Mutating an antibody Fv against an AlpA family phage regulatory protein

The target, an AlpA family phage regulatory protein from Xanthomonadaceae: MSAAEKLPWQELAMTAEECGQLWGISGEHFLRTYACKPGFPARLTRKPATWKAGEVVAWRDAHRAGHRNEKGAP

The starting Fv, with heavy chain (HC) and light chain (LC) variable domains: VH: QVQLVESGGGVVQPGRSLRLSCAASGFTFSSHNMHWVRQTTGKGLEWVAIINSNGDLEYYADSVKGRLTISRDNSKNTLYLQMNSLRVEDTALYYCARSSRKSYESLLTPEIWGQGTMVTVSS VL: DIQMTQSPSTLSASVGDRVTITCRASQSVSSFLAWYQQKPGKAPNLLIYKASTLQSGVPSRFSGSGSGTEFTLTISSLQPDDFATYYCQQLYSDLTFGQGTRVEIK

In silico complex, binder last:
């Protein structure tokens, strides 16, 4: 890995099913609940729909529902 | 049955080239990231390279960068390693491996391995 | 570059013993860690991914623990089939392996 490159796992594509696993839900549930939210990372590809792993994980970590905020409860 | 079969190894002189192939069967090859990993008695297991499922991202170990090239042909279910400017230090058993897709922490994890093909670089 | 150091390099134990192998990373790899078993003349087999999750088909006597820089593979009751060399690998950055631990059965 070159010194100038991002971490390899961050650049890899994740499917809706794989993204859903971050919240313990199905790909269909992920699509209905998270993929449509304002500010959610843009798709990396459309067919099949994929997202960049580093972006989705960072979004999840920044938007932990119910953690410190009553209004964001799941 | 998932299977990976490497070929193309042999005995070559330093400075020469070889091309390794890995034939995949029993799974959807185009859905998986793929690795080359090598093994010697002196250095144990050493990761060599990874290529993503559609072939547009490639990463290499520093020891092989600029000399070895990973590629894939998804229409033929085949992974390749082009080995140029070979050195004695490249002598190893070369494995092809399929990455896991079970979690983001494991997208890079070699889960299914082939039997390996031997490359010997000696004068 | 992340260095992975395993200990011990060689371990002798009796059938039924609890065996512990450790892997230390030179910097944090979070839970991006896998364990492999390799028998002579065979390719490595994945045992554990994501530091502690058992691969399908792996006996429950194997377990993994740890995060960050310190990781442990435990065999709760060593069996004759567990004679092998064990490797850890970090998958966070440059995908380096530990140097291996050879387990000998007395």
């Amino acid at each position: 890995m070159s010194a100038a490159e991002k971490l390899p796992w961050q650049e890899l594509a994740m499917t809706a099913e794989e993204c859903g696993q971050l919240w313990g839900i199905s790909g269909e549930h992920f699509l209905r609940t998270y993929a449509c939210k304002p500010g959610f990372p843009a798709r990396l590809t459309r067919k099949p729909a994929t997202w960049k792993a580093g972006e989705v994980v960072a979004w999840r970590d920044a938007h932990r529902a119910g953690h410190r905020n009553e209004k964001g409860a799941p | 049955q998932v299977q990976l079969v490497e070929s193309g190894g042999g005995v070559v002189q330093p400075g020469r080239s070889l091309r390794l192939s890995c034939a995949a069967s029993g799974f959807t090859f185009s859905s998986h990231n793929m690795h080359w990993v090598r093994q010697t008695t002196g250095k144990g297991l050493e990761w060599v390279a990874i290529i993503n499922s559609n072939g547009d991202l490639e990463y290499y170990a520093d020891s092989v960068k600029g000399r070895l090239t990973i590629s894939r042909d998804n229409s033929k279910n085949t992974l390749y390693l082009q080995m140029n400017s070979l050195r004695v230090e490249d002598t190893a058993l070369y494995y092809c491996a399929r990455s896991s897709r079970k979690s983001y922490e494991s997208l890079l994890t070699p889960e299914i391995w082939g039997q390996g093909t031997m490359v010997t670089v000696s004068s | 570059d992340i260095q992975m150091t395993q200990s011990p390099s060689t371990l002798s134990a009796s059938v039924g013993d609890r065996v512990t192998i450790t892997c230390r990373a030179s910097q944090s790899v979070s839970s991006f860690l896998a364990w492999y078993q390799q028998k002579p003349g065979k390719a490595p087999n994945l045992l554990i991914y994501k530091a502690s999750t058992l691969q399908s088909g792996v006996p429950s006597r194997f377990s993994g623990s740890g995060s960050g820089t310190e990781f442990t593979l435990t065999i709760s009751s060593l069996q004759p089939d567990d004679f092998a060399t064990y490797y850890c690998q970090q998958l966070y950055s440059d995908l380096t392996f530990g140097q291996g631990t050879r387990v000998e059965i007395k």

The site combined a largely nonpolar patch (Leu7, Pro8, Trp9, Leu12, Met14, Leu22 and Val57) with polar helix residues, including Glu11, Glu17, Glu18, Gln21 and Arg60. Ala13, Thr15 and Thr45 lay in adjoining loops. Binder residues carry HC or LC and are numbered sequentially along each chain; residues without a chain label are the target's. Nothing was assayed, so all structures and effects on binding are model predictions. Each mutant was made from the best design so far and compared with it.

HC R101N greatly reduced predicted binding. In CDR-H3, HC Arg101 had packed against Glu18 and formed a salt bridge with it, whereas the mutant could not be placed reliably on the target. Asparagine is shorter and uncharged, so the interface probably depended on a long, positive side chain reaching this acid.

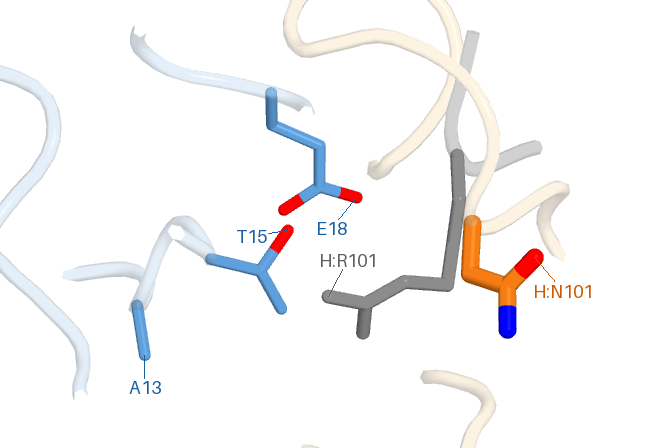
HC R101N is overlaid on the earlier pose near Ala13, Thr15 and Glu18, with the old side chain gray, the new one orange and target residues blue. In every panel, a dashed line is a polar contact in that particular model; the text goes by what most predictions agree on, which may be fewer bonds.

HC E111D/LC L95V was predicted to be damaging. Neither position, in CDR-H3 and CDR-L3 respectively, held a steady target contact before or after. HC Tyr104 did lose its hydrogen bond to Arg60, which suggests an indirect effect on loop shape.

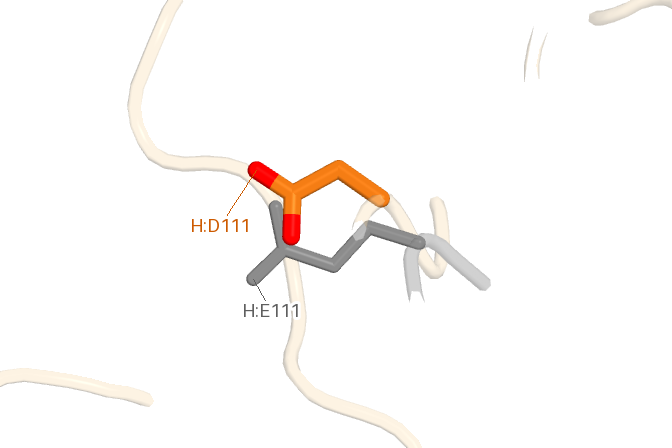
HC E111D is shown, with no target residue close enough to draw.

LC T53S/S93G left predicted binding unchanged. LC position 53 in CDR-L2 stayed clear of the target, and LC position 93 in CDR-L3 only grazed Leu7 and Pro8 as either serine or glycine. Trimming such peripheral side chains apparently cost little, but the starting design remained the best so far.

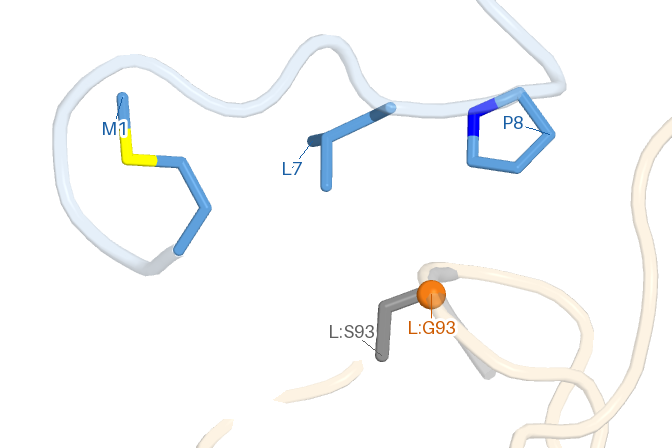
LC S93G is shown beside Met1, Leu7 and Pro8.

With HC L107S/LC S93A, predicted binding was sharply reduced. HC Leu107 in CDR-H3 had rested on Leu12, while LC Ser93 had only brushed Leu7 and Pro8. No dependable binding arrangement emerged for the mutant. Replacing a leucine-to-leucine contact with a small hydroxyl group is the likelier cause, although the two mutations were not separated.

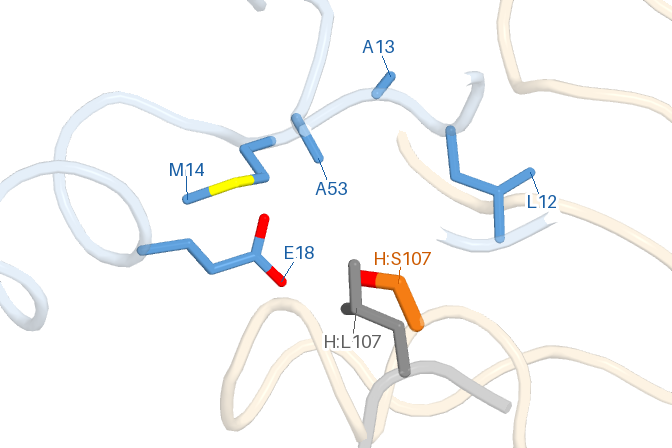
HC L107S is shown among Leu12, Ala13, Met14, Glu18 and Ala53.

HC Y59L/LC S93G reduced predicted binding. In CDR-H2, leucine still packed on Pro8 as HC Tyr59 had, and LC Gly93 kept only a faint contact with that proline. The bond from HC Tyr104 to Arg60 disappeared. Since LC S93G had been tolerated in another pair, suspicion falls on the loss of tyrosine, whose flat face suits a proline ring.

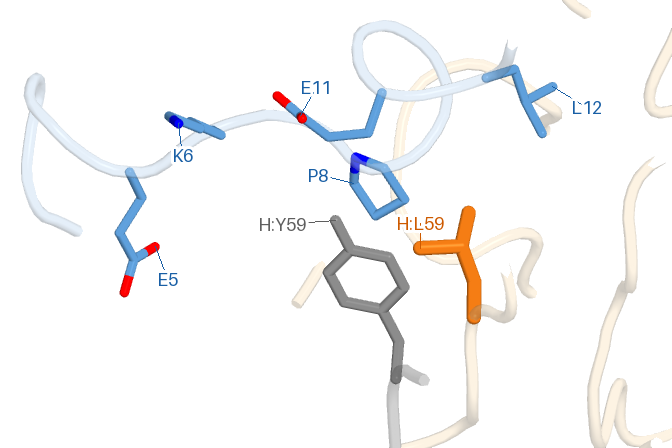
HC Y59L is shown with Glu5, Lys6, Pro8, Glu11 and Leu12.

HC L107M/L108S was damaging in the prediction. These neighboring CDR-H3 leucines had covered much of the nonpolar patch, HC Leu107 on Leu12 and HC Leu108 on Pro8, Trp9 and Leu12. The mutant's position on the target was uncertain. Methionine preserves hydrophobic bulk and serine does not, so HC L108S is the more plausible source of the loss.

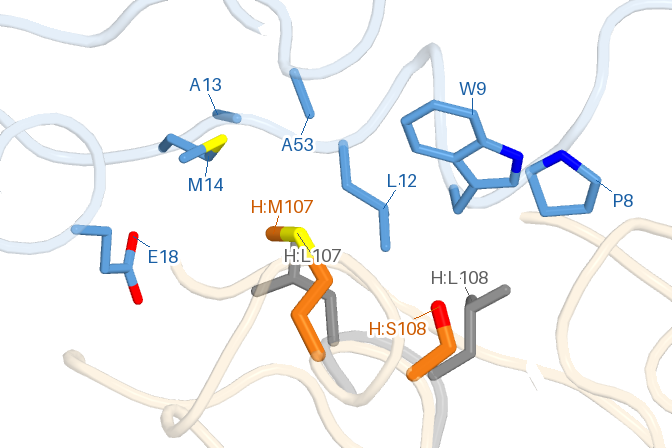
HC L107M/L108S is shown with Pro8, Trp9, Leu12, Ala13, Met14, Glu18 and Ala53.

HC S53K/LC S93G improved predicted binding and became the best design so far. HC Ser53 in CDR-H2 had made no steady contact, but lysine reached far enough to hydrogen bond to the Ala13 backbone and form a salt bridge with Glu18. The HC Arg101 backbone also gained a hydrogen bond to Gln21. LC Gly93 merely skimmed Pro8, so the added positive charge beside an acidic helix probably drove the gain.

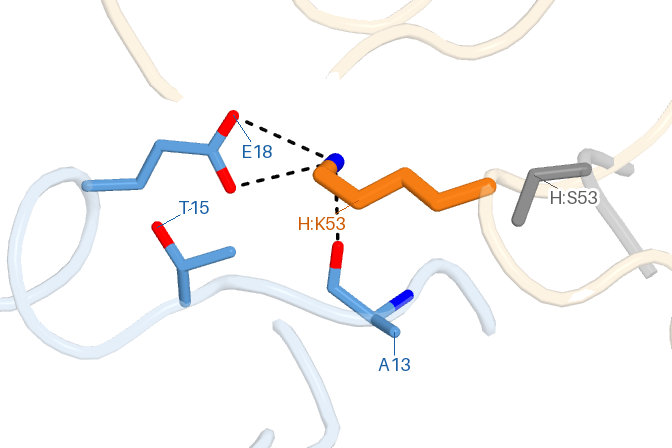
HC S53K is shown near Ala13, Thr15 and Glu18.

LC L91G was predicted to be advantageous and was carried forward. This CDR-L3 position only just touched Trp9 with either residue. The new contacts appeared in the other chain, where HC Asn52 packed on Leu12 and hydrogen bonded to the Ala13 backbone. Removing bulk may have let the loops settle differently against the target.

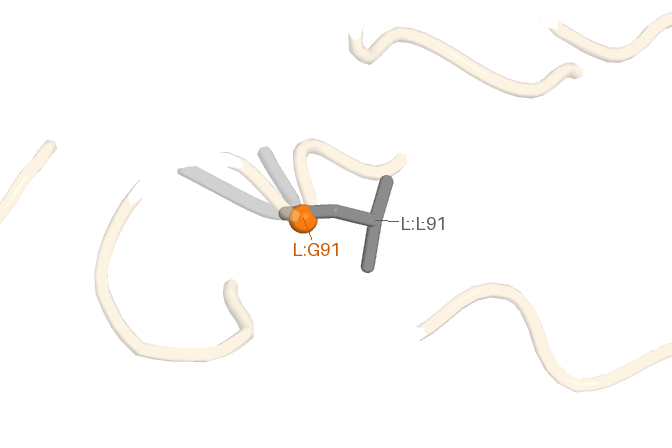
LC L91G is shown, with no target residue within drawing range.

Predicted binding was reduced by HC L57M/LC Y92T. In CDR-H2, methionine packed on Glu11 just as leucine had. In CDR-L3, LC Tyr92 had lain against Leu7, and threonine exchanged that packing for a hydrogen bond between its backbone and that of Trp9. The new bond may have been poor compensation for an aromatic ring, though the methionine could also have contributed.

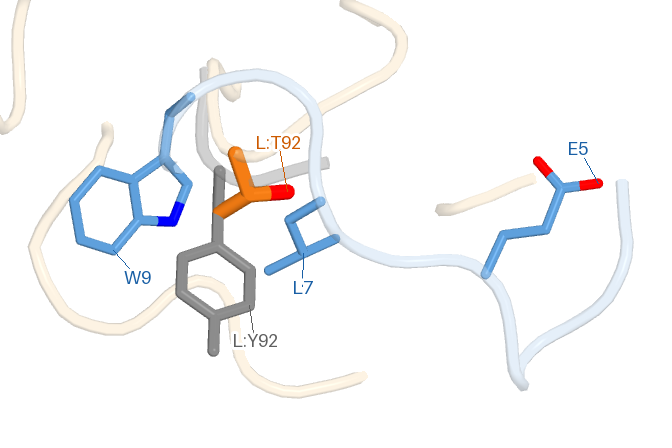
LC Y92T is shown with Glu5, Leu7 and Trp9.

HC N33S/L107Q was predicted to be severely damaging. By this stage HC Asn33 in CDR-H1 only brushed Leu12, while HC Leu107 packed on both Leu12 and Met14. The model found no convincing placement for the mutant. As with serine earlier, a polar residue at HC position 107 probably suited this greasy surface badly, but again a second mutation was present.

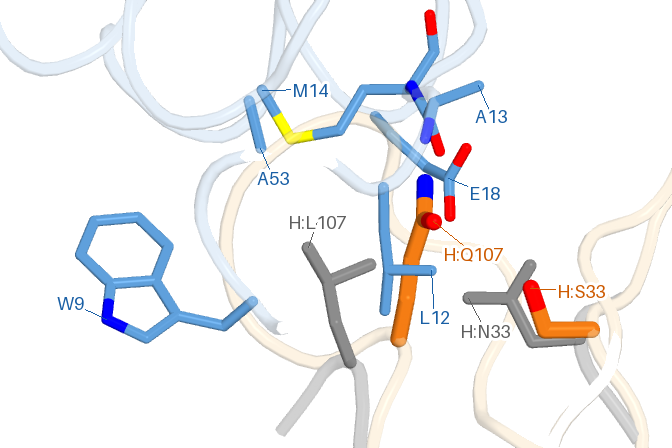
HC N33S/L107Q is overlaid on the earlier pose with Trp9, Leu12, Ala13, Met14, Glu18 and Ala53.

LC T53S/D94L improved predicted binding, and both mutations were kept. LC position 53 still made no steady contact. LC Asp94 in CDR-L3 had made none either, but leucine there packed on Pro8. Exchanging an unpaired charge for hydrophobic contact at the edge of the patch is the likely explanation.

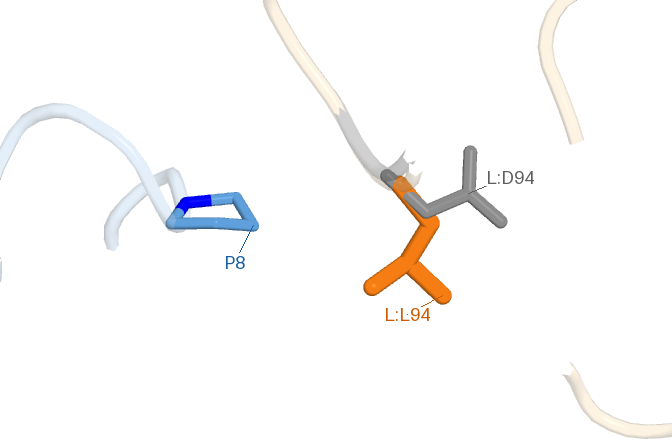
LC D94L is shown beside Pro8.

For HC S99A/Y104V, predicted binding was reduced. Both positions lie in CDR-H3, and HC position 99 had no steady target contact in either form. HC Tyr104 had packed on Trp9, Leu22 and Val57 and hydrogen bonded to Arg60. Valine kept that packing and added Met14, but lacked a hydroxyl for the bond. HC Asn52 also lost its contacts with Leu12 and Ala13, so the cause could not be pinned on one change.

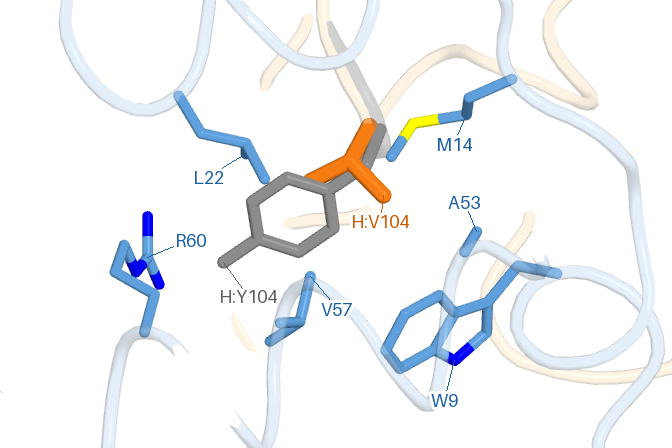
HC Y104V is shown among Trp9, Met14, Leu22, Ala53, Val57 and Arg60.

HC N54S/LC L94M was tolerated, with predicted binding about level, and was not adopted. Serine in CDR-H2 gave up the slight contact of HC Asn54 with Thr45, while LC Met94 packed on Pro8 as leucine had. Either hydrophobic side chain seemed able to cover the proline.

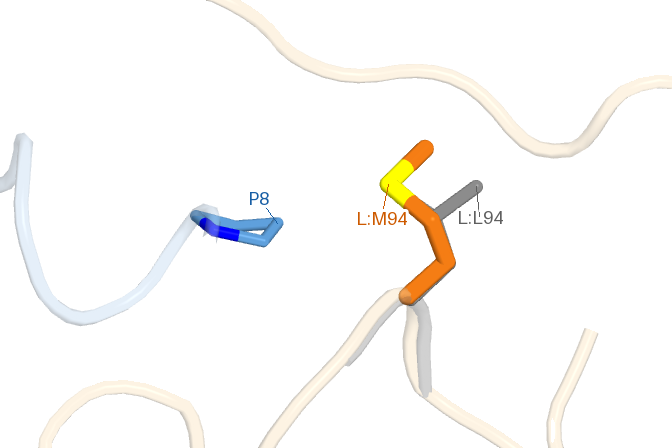
LC L94M is shown beside Pro8.

HC Y104V/LC L95V left predicted binding essentially unchanged and was not kept. HC Val104 again packed on Trp9, Met14, Leu22 and Val57 without bonding to Arg60, and LC position 95 stayed off the target. The tyrosine and its bond were therefore dispensable in this combination. Either HC S99A accounted for the earlier loss, or LC L95V offset a cost here.

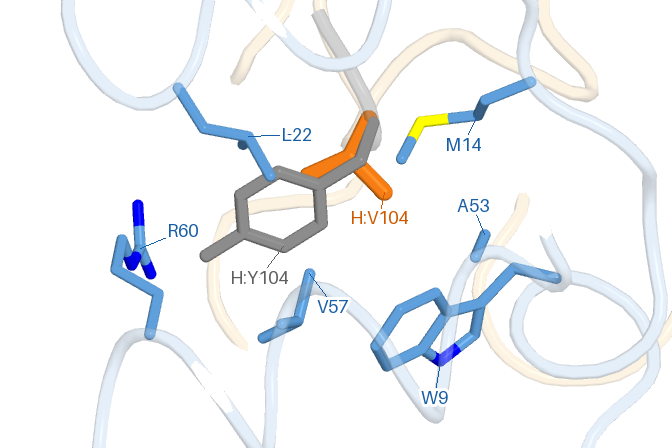
HC Y104V is shown with Trp9, Met14, Leu22, Ala53, Val57 and Arg60.

HC S103T/LC G91E greatly reduced predicted binding. The mutated positions kept their marginal contacts, HC position 103 in CDR-H3 with Gln21 and LC position 91 with Trp9. Elsewhere, HC Asn33 gained packing on Leu12 and HC Tyr104 on Arg60, but HC Asn52 lost its Leu12 packing, and both it and HC Lys53 lost their bonds to the Ala13 backbone. Restoring bulk at LC position 91, now with a charge, may have shifted the loops, which would fit the benefit of glycine there.

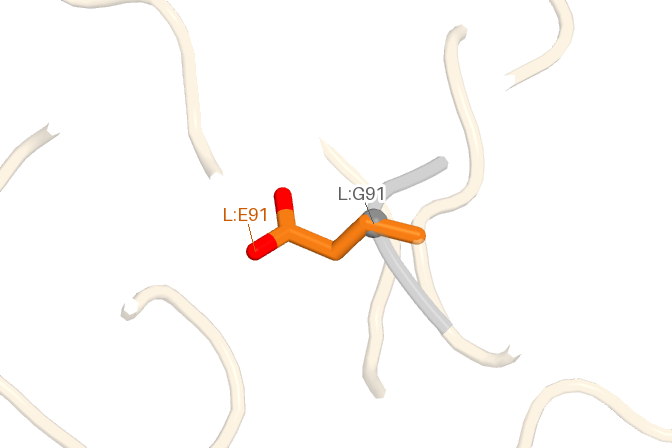
LC G91E is shown, with no target residue near enough to appear.

HC L108F was predicted to be damaging. Leucine had packed on Pro8, Trp9 and Leu12; phenylalanine kept Pro8 and Leu12 but lost Trp9, as did LC Tyr92. Hydrophobicity alone was apparently insufficient, and the larger, rigid ring probably disturbed the fit around the tryptophan.

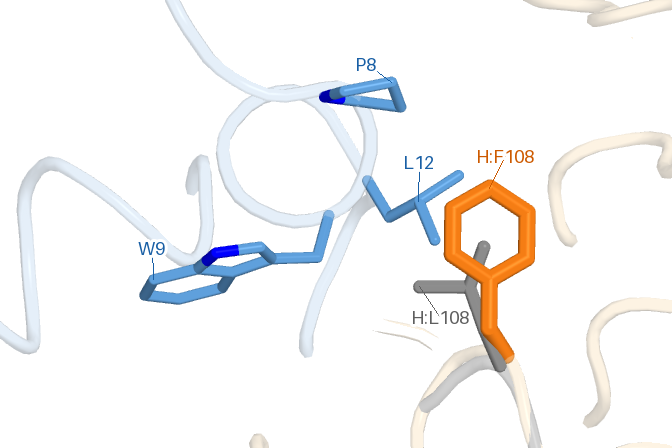
HC L108F is shown with Pro8, Trp9 and Leu12.

Predicted binding was improved by HC N52S/LC L95V, which became the best design so far. HC Asn52 in CDR-H2 had packed on Leu12 and bonded to the Ala13 backbone, whereas serine only grazed Leu12. LC position 95 still had no steady contact. The contacts do not explain this gain, and they caution against treating every hydrogen bond as valuable.

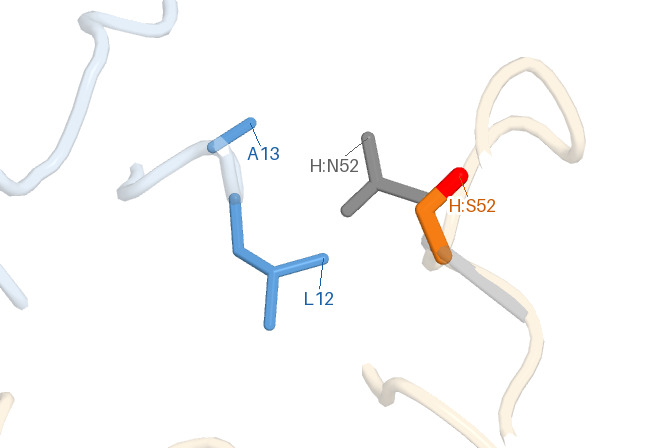
HC N52S is shown near Leu12 and Ala13.

HC I50V/Y104N reduced predicted binding. Valine in CDR-H2 lost the light touch of HC Ile50 on Leu12. HC Asn104 lay against Trp9, Met14, Leu22 and Val57, as valine had at that position, and made no bond to Arg60. The HC Arg101 backbone also lost its bond to Gln21. Burying a polar amide among nonpolar residues was probably costly, though HC I50V may share responsibility.

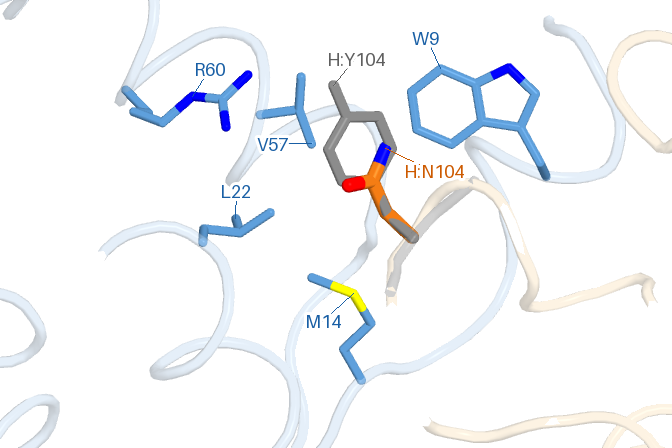
HC Y104N is shown among Trp9, Met14, Leu22, Val57 and Arg60.

The best design overall carried HC N52S/S53K and LC T53S/L91G/S93G/D94L/L95V. Its predicted binding was greatly improved over the start, and its interface was modelled with confidence.

The final sequences: VH: QVQLVESGGGVVQPGRSLRLSCAASGFTFSSHNMHWVRQTTGKGLEWVAIISKNGDLEYYADSVKGRLTISRDNSKNTLYLQMNSLRVEDTALYYCARSSRKSYESLLTPEIWGQGTMVTVSS VL: DIQMTQSPSTLSASVGDRVTITCRASQSVSSFLAWYQQKPGKAPNLLIYKASSLQSGVPSRFSGSGSGTEFTLTISSLQPDDFATYYCQQGYGLVTFGQGTRVEIK

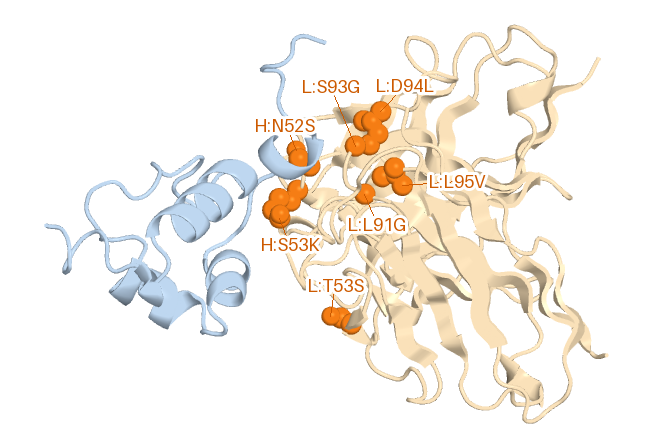
The final complex is shown with the target pale blue, the binder pale orange and side chains differing from the start as orange spheres.

The predictions favor a binder that covers the nonpolar patch with well-fitting hydrophobic side chains. In CDR-H3, that means HC Leu107 on Leu12 and Met14, HC Leu108 on Pro8, Trp9 and Leu12, and HC Tyr104 against Trp9, Leu22 and Val57. Tyrosine there also bonds to Arg60, although valine was tolerated in one combination. Around them, the favored residues are aromatics at HC position 59 on Pro8 and LC position 92 on Leu7 and Trp9, and leucine or methionine at LC position 94 on Pro8. LC Phe32, never varied, packed on Trp9, and HC Leu57 on Glu11.

Beside the acidic helix, the predictions favor long, positive side chains. HC Arg101 finally paired with Glu17 and Glu18 and hydrogen bonded to Thr15, while HC Lys53 engaged Glu18 and the Ala13 backbone. Glycine is preferred at LC position 91. The changes to avoid are asparagine at HC position 101 and phenylalanine at HC position 108, each tested alone, and, on the weaker evidence of paired mutations, polar residues at HC positions 104, 107 and 108 or glutamate at LC position 91.